# Reading a minibinder's interface with ribonuclease H

The surface this binder covers on bacterial ribonuclease H is an exposed β-strand edge, flanked by a charged loop and the end of a helix. The 66-residue minibinder lays its third strand along that edge and its second helix beside it. All structures and binding effects here are computed estimates that would need testing by experiment.

Target sequence: MSDAVEIYTDGACSGNPGPGGWGVLIRELDKEDTEISGGEKDTTNNRMELLAAIKALESIENNKEIIIYTDSNYVKDGITQWISNWKKNNWKTSNKKPVKNIDLWKELDNVIQNKKINWKWVKGHDGNEGNEKADFLARSALNNL

Starting binder: MTRQERYERLLEEAKALAKKYGWEIEADIRGALPYVRIRKGNLRAKFRVASDEAFEKIARYILVNQ

Co-folded model of the target and the binder:
């Protein structure tokens, strides 16, 4: 295990919109795991995926190197393709409509600042123990609404 | 002071901080796998306790989410 903080995130939603949950596992070399989760009654899977990443990152000190795992193509596409242009275009799409989930995207952009983040885009249900734990936390939060 | 006595003192400090900022707190620091859970509304966190550092993490988490 590297000296980096390893973070595993997942979101779950029952319906679109519907009740949702998010889960986070935080691991560090030679330290105890931290588990974080939460839920919302009327949300979407994409919002839960974003919220998981936000809540994970805001809990980490700025001087830490971070490896964050997610299976969300939505988060991947936003981070790797969309967010730079959204910021240039004052958070509007090419059709001049506000970016969907703009509240959470702005929050994610804010918590990313001044952090050393290595994003690992993984396939869902690939047997990764950390991602399976994050999924369990997300679904537990959803089920306890 | 024993480890257990130190953990109990640190837990009392964590409980005071949780109360100040409106967090529910539950702990089992005498069992085989010690832990502390905190909750505020729909936000939940669980910390394993194997050293004093766990209590520093708890305090930081409460203060960051106030």
């Amino acid at each position: 295990m590297s000296d980096a903080v390893e973070i595993y995130t997942d979101g779950a939603c029952s319906g679109n919109p519907g009740p949702g949950g998010w889960g986070v596992l935080i691991r560090e070399l030679d330290k105890e795991d931290t588990e974080i989760s939460g839920g919302e009654k009327d949300t979407t899977n994409n919002r839960m995926e974003l919220l998981a990443a936000i809540k994970a990152l805001e809990s980490i000190e700025n001087n830490k190197e971070i490896i964050i795992y997610t299976d969300s193509n939505y988060v991947k596409d936003g981070i790797t393709q969309w967010i730079s242009n959204w910021k240039k275009n004052n958070w509007k799409t090419s059709n001049k409509k506000p970016v969907k989930n703009i509240d959470l995207w702005k929050e994610l952009d804010n918590v990313i600042q001044n952090k050393k983040i290595n994003w690992k885009w993984v396939k869902g249900h690939d047997g990764n123990e950390g991602n399976e734990k994050a999924d369990f936390l997300a679904r537990s939060a959803l089920n306890n609404l | 002071m024993t480890r257990q006595e130190r953990y109990e003192r640190l837990l009392e400090e964590a409980k005071a901080l949780a109360k100040k900022y409106g967090w529910e707190i539950e702990a089992d620091i005498r069992g085989a796998l010690p832990y502390v859970r905190i909750r505020k509304g729909n936000l939940r966190a669980k910390f394993r306790v194997a050293s004093d550092e766990a209590f520093e993490k708890i305090a930081r988490y409460i203060l960051v989410n106030q």

Initially, binder residues N42, R44 and K46 form backbone hydrogen bonds with target G39, S37 and E35. Each step alters the best design so far, called the parent, and is judged against it.

## The paired strand and the charged loop

What is the impact of R44H on binding strength? Predicted strength is essentially unaffected, and the parent stays. Histidine keeps arginine's backbone hydrogen bond with target S37, which suggests that the main chain does the work here.

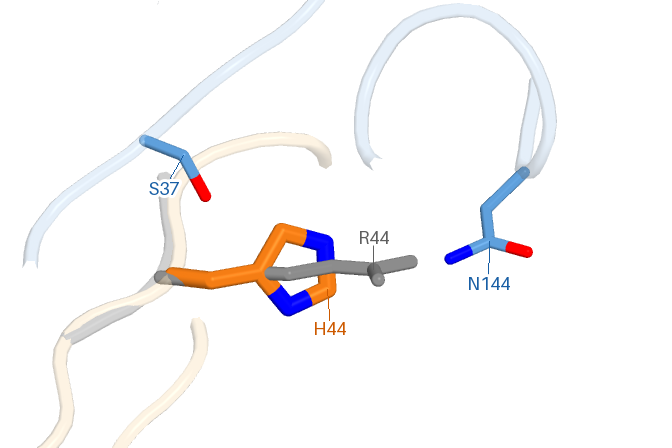
R44H beside target S37 and N144, with the old side chain gray, the new one orange and target residues blue. Here and below, any dashes link polar atoms that lie close in one sampled model; the description keeps to bonds found in a majority of the models.

Would K46M, E53D and K57L together mature affinity? No, they erode predicted affinity. In the parent, K46 pairs with target E35, while the helix residues E53 and K57 form salt bridges with target K31 and E28. The variant cannot be placed reliably. Shortening one bridging side chain and removing the other's charge may both contribute.

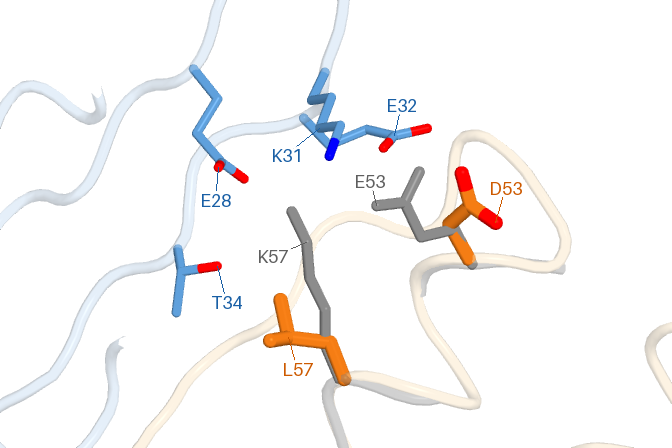
K57L and E53D, overlaid on the parent's pose, near target E28, K31 and E32.

Does K57A alone affect binding? It seems to: modelled binding weakens. Alanine cannot replace the lysine's salt bridge to target E28, and no dependable bound arrangement emerges. A long, positive side chain probably helps hold this largely acidic loop.

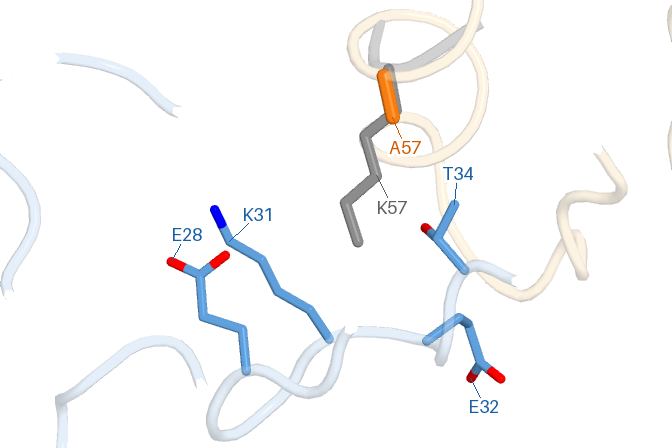
K57A near target E28, K31 and E32.

Is F47T beneficial, detrimental or neutral? Beneficial, by prediction, and it is carried forward. On the binder's strand, phenylalanine rests against target T34. Threonine keeps that contact and adds hydrogen bonds to T34 and the backbone of target D33, so its hydroxyl appears to suit this polar edge. Elsewhere, binder N42 and A45 gain contact with target L145 and I36, while binder Y61 leaves target S59.

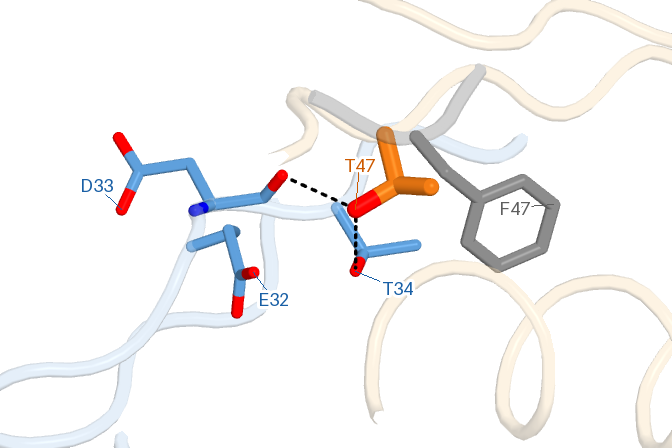
F47T beside target E32, D33 and T34.

## The binder's second helix

How does R60H alter binding strength? Computed strength decreases. The parent's arginine hydrogen-bonds to the backbone of target S59 and I60. Histidine still touches target S59 and E61 but bonds to the backbone of E58 instead. Arginine's reach and charge may better suit the carbonyls exposed where this target helix ends.

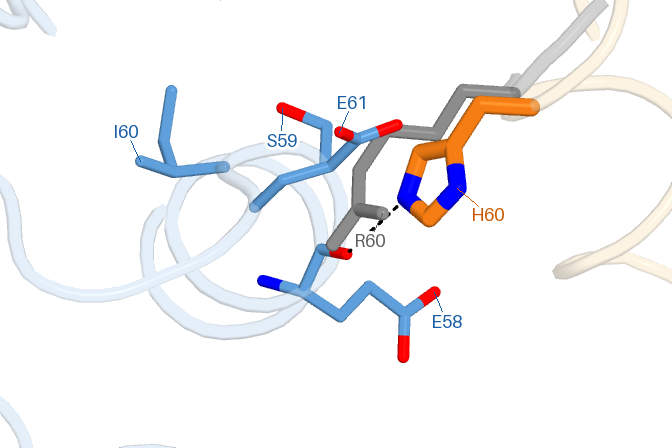
R60H near target E58, S59, I60 and E61.

Would Y61F count as an affinity-maturing change? Yes, it raises predicted affinity and joins the parent. Both rings lie against target I36, so the contacts do not explain the gain. Shedding a hydroxyl beside a hydrophobic residue is one plausible reason.

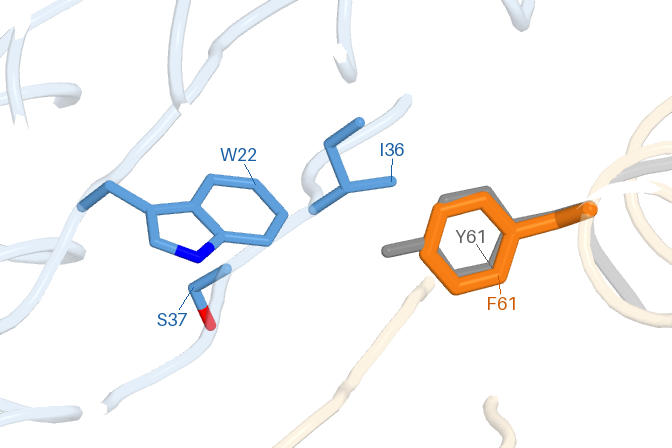
Y61F near target W22, I36 and S37.

## Along the strand and its flanks

Do L43V, T47S and A50V affect binding? They seem to: predicted binding weakens greatly, with no reliable placement of the binder. In the parent, L43 meets target W22, T47 bonds to target D33 and T34, and A50 grazes target E32. Trimming the first two side chains may cost contact, while enlarging the third may crowd the loop.

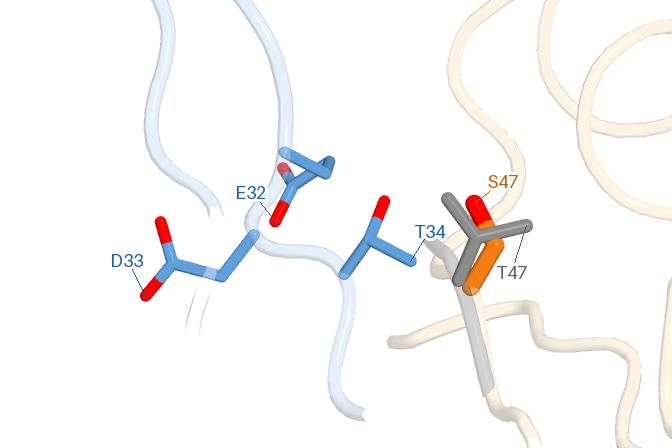
T47S beside target E32, D33 and T34.

Are R44N, R48L and E53K together beneficial, detrimental or neutral? Detrimental, in the model. Both strand positions keep their backbone bonds, to target S37 and D33. Reversing the charge at binder position 53 ends a repulsion with target E28 but sacrifices the salt bridge to target K31. No single change can be blamed.

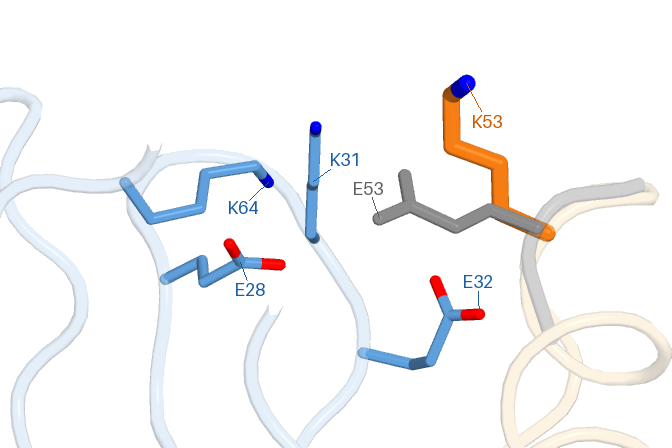
E53K near target E28, K31, E32 and K64.

What do A45R, E53R and R60Y do to binding strength? It is predicted to fall sharply, and the bound geometry becomes uncertain. A bulky charge replaces the alanine touching target I36, the bridge to target K31 is no longer possible, and tyrosine replaces the arginine bonded to the backbone of target E58 and S59. Any of these could hurt.

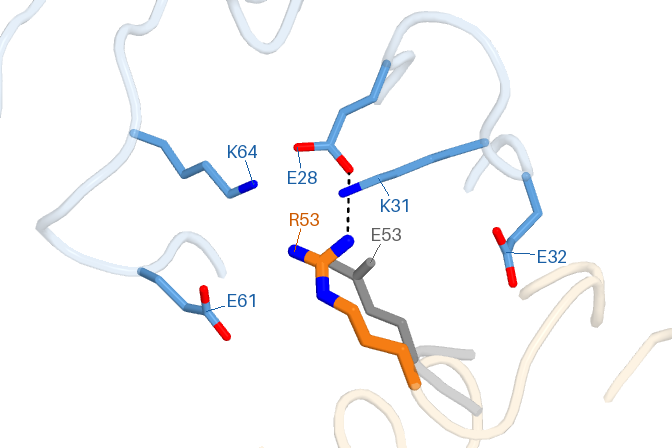
E53R near target E28, K31, E61 and K64.

Would L43E mature affinity? No, it severely erodes computed affinity. Glutamate still touches target W22, as leucine does, and even adds a salt bridge with target K55. The likely cost is stripping water from a carboxylate beside the tryptophan ring, which the new bridge apparently cannot repay.

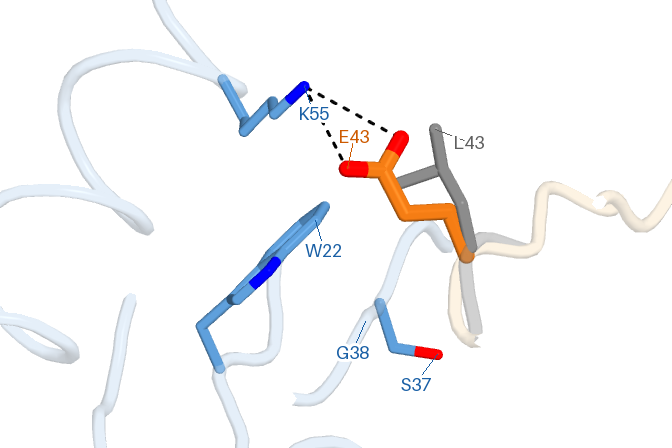
L43E near target W22 and K55.

## Around the loop and the hydrophobic patch

Do E53K, A54L and F61M affect binding? They seem to: modelled binding improves, and all three are kept. Binder positions 53 and 54 give up their bonds to target K31 and E32, but the repulsion with target E28 also goes. Methionine reaches target T34 as well as I36.

Elsewhere, binder R48 gains a salt bridge with target D33, and binder L33 and A50 engage target K31 and E32, while binder N42 and T47 lose some contacts. The credit belongs to the combination.

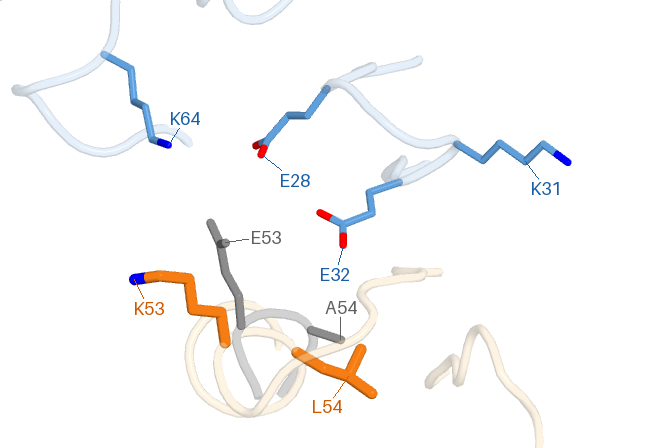
E53K and A54L near target E28, K31, E32 and K64.

Are I29L, L33Y and A45W beneficial, detrimental or neutral? Strongly detrimental, by prediction, leaving no trustworthy complex. Binder I29 has no steady target contact, L33 touches target K31, and A45 sits against target I36. Tryptophan may not fit where alanine does, echoing A45R, though neither is tested alone.

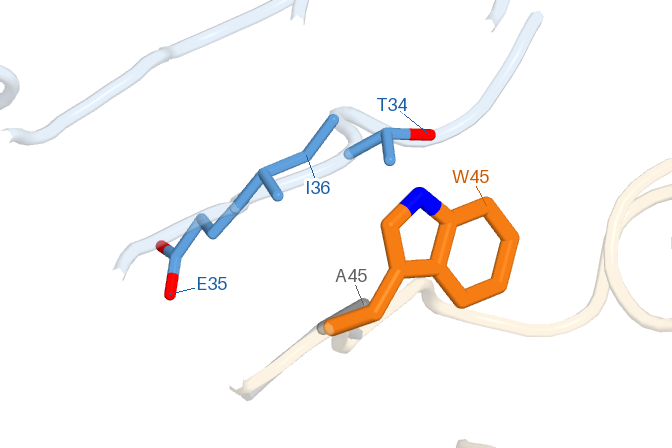
A45W beside target T34, E35 and I36.

What is the impact of R44Y, K46N and R48N? Expected binding strength drops steeply. The parent's residues pair with the backbone of target S37, E35 and D33, whereas the variant finds no convincing position. Removing three positive charges along an acidic edge, including the salt bridge to D33, may be responsible. Asparagine is also a poor strand former.

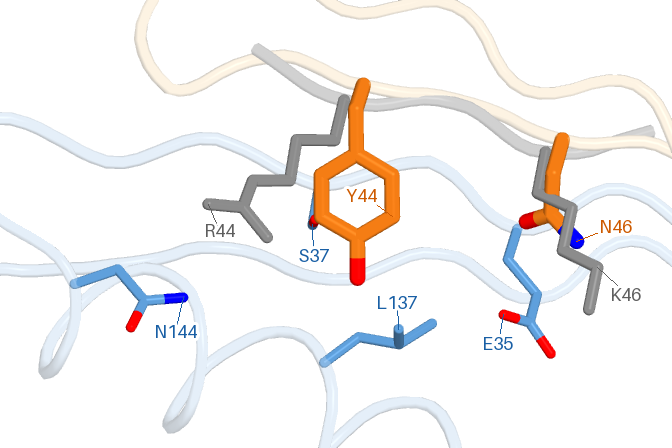
R44Y and K46N, overlaid on the parent's pose, near target E35, S37, L137 and N144.

Would A50K be an affinity-maturing change? No, predicted affinity erodes badly. This loop alanine makes a backbone hydrogen bond to target E32. Lysine instead leans on E32 and bonds to the backbone of target K31, which loses its contact with binder L33. Binder N42 and T47 regain contacts, so the size of the loss is not readily explained.

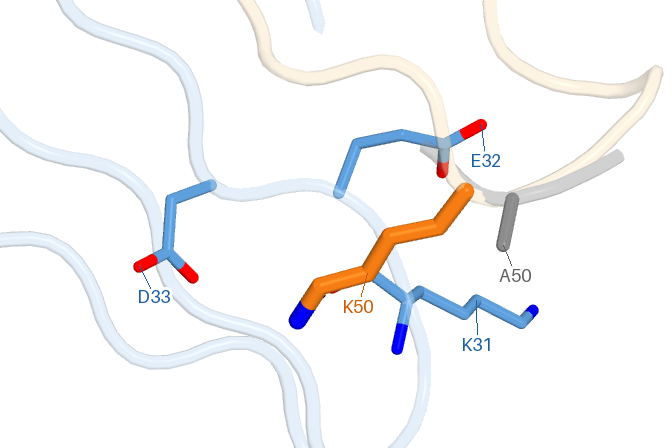
A50K beside target K31, E32 and D33.

Does K53Q affect binding? It seems to: computed binding becomes far weaker. Lysine has no steady target partner, whereas glutamine hydrogen-bonds to target K31. Despite other gains, binder K57 loses its bridge to target E28, and binder L33 and M61 leave target K31 and T34. The new bond may come at the expense of more useful ones.

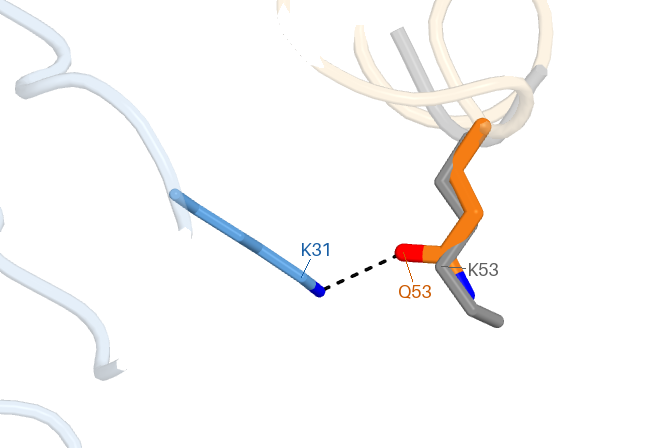
K53Q beside target K31.

Are T47F, L54A and M61F beneficial, detrimental or neutral? Beneficial, in the model, and all are adopted. F47 trades threonine's hydrogen bond for ring contact with target T34, A54 brushes target E32 where leucine had no steady partner, and F61 keeps only target I36. Binder R48 and A50 settle against the target loop, although the D33 salt bridge and the contacts of binder L33 and A45 disappear. Since F47T helped earlier, the preference at that position may depend on its neighbours.

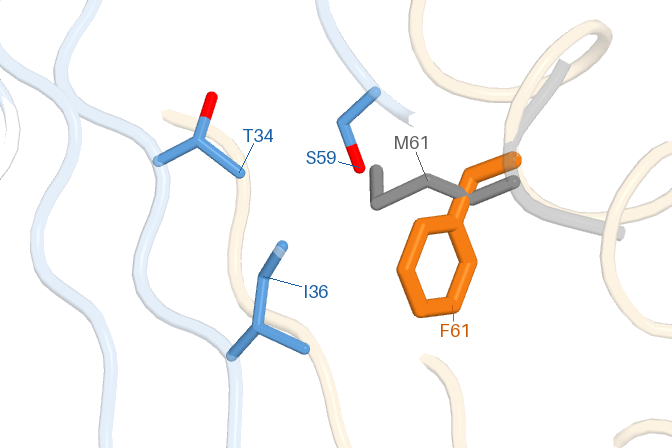
M61F near target T34, I36 and S59.

How do K20E, R48Y and F61E alter binding strength? Predicted strength decreases greatly, and the binder has no well-defined position. Binder K20 makes no steady target contact, but R48 lies against target E32 and D33, and F61 covers target I36. Every change makes the binder more negative against an acidic site, and F61E also puts a charge on a hydrophobic contact. Both effects plausibly contribute.

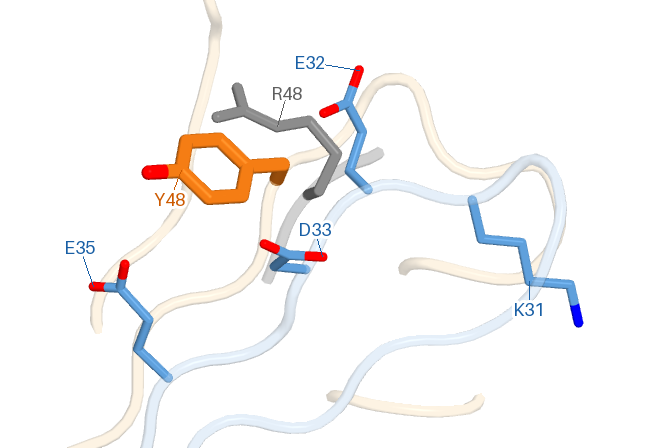
R48Y near target K31, E32, D33 and E35.

## The whole interface

The best design comes from the T47F, L54A and M61F step and is predicted to bind far better than the start. After the reversions, only E53K and Y61F distinguish the two.

Final binder: MTRQERYERLLEEAKALAKKYGWEIEADIRGALPYVRIRKGNLRAKFRVASDKAFEKIARFILVNQ

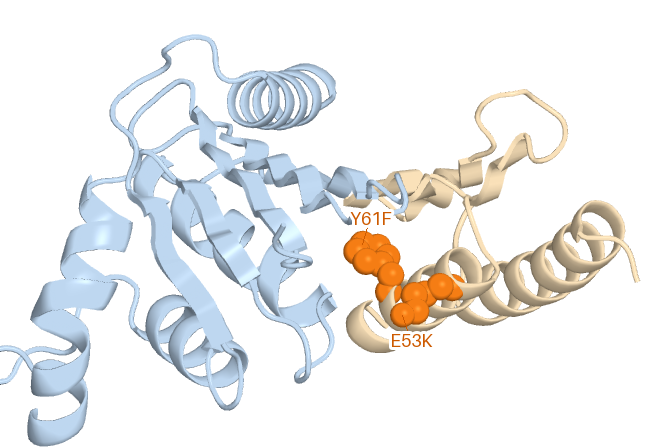
The final complex, with the target pale blue, the binder pale orange and the side chains changed by E53K and Y61F as orange spheres.

The predictions favor a binder strand whose positions 44, 46 and 48 pair with the backbone of target S37, E35 and D33. Positive side chains appear to suit that stretch, though 44 tolerates histidine. Hydrophobic contacts flank it: leucine at 43 on target W22, and phenylalanine or methionine at 61 on target I36. Position 47 can meet target T34 with threonine or phenylalanine, depending on context.

On the binder's helix, the predictions favor K57 for target E28 and E32, R60 for the backbone at the end of the target helix, and lysine over glutamine at 53. They disfavor acidic residues at the hydrophobic contacts, lysine at 50 and, less certainly, bulk at 45. An added hydrogen bond or salt bridge does not by itself mean stronger predicted binding.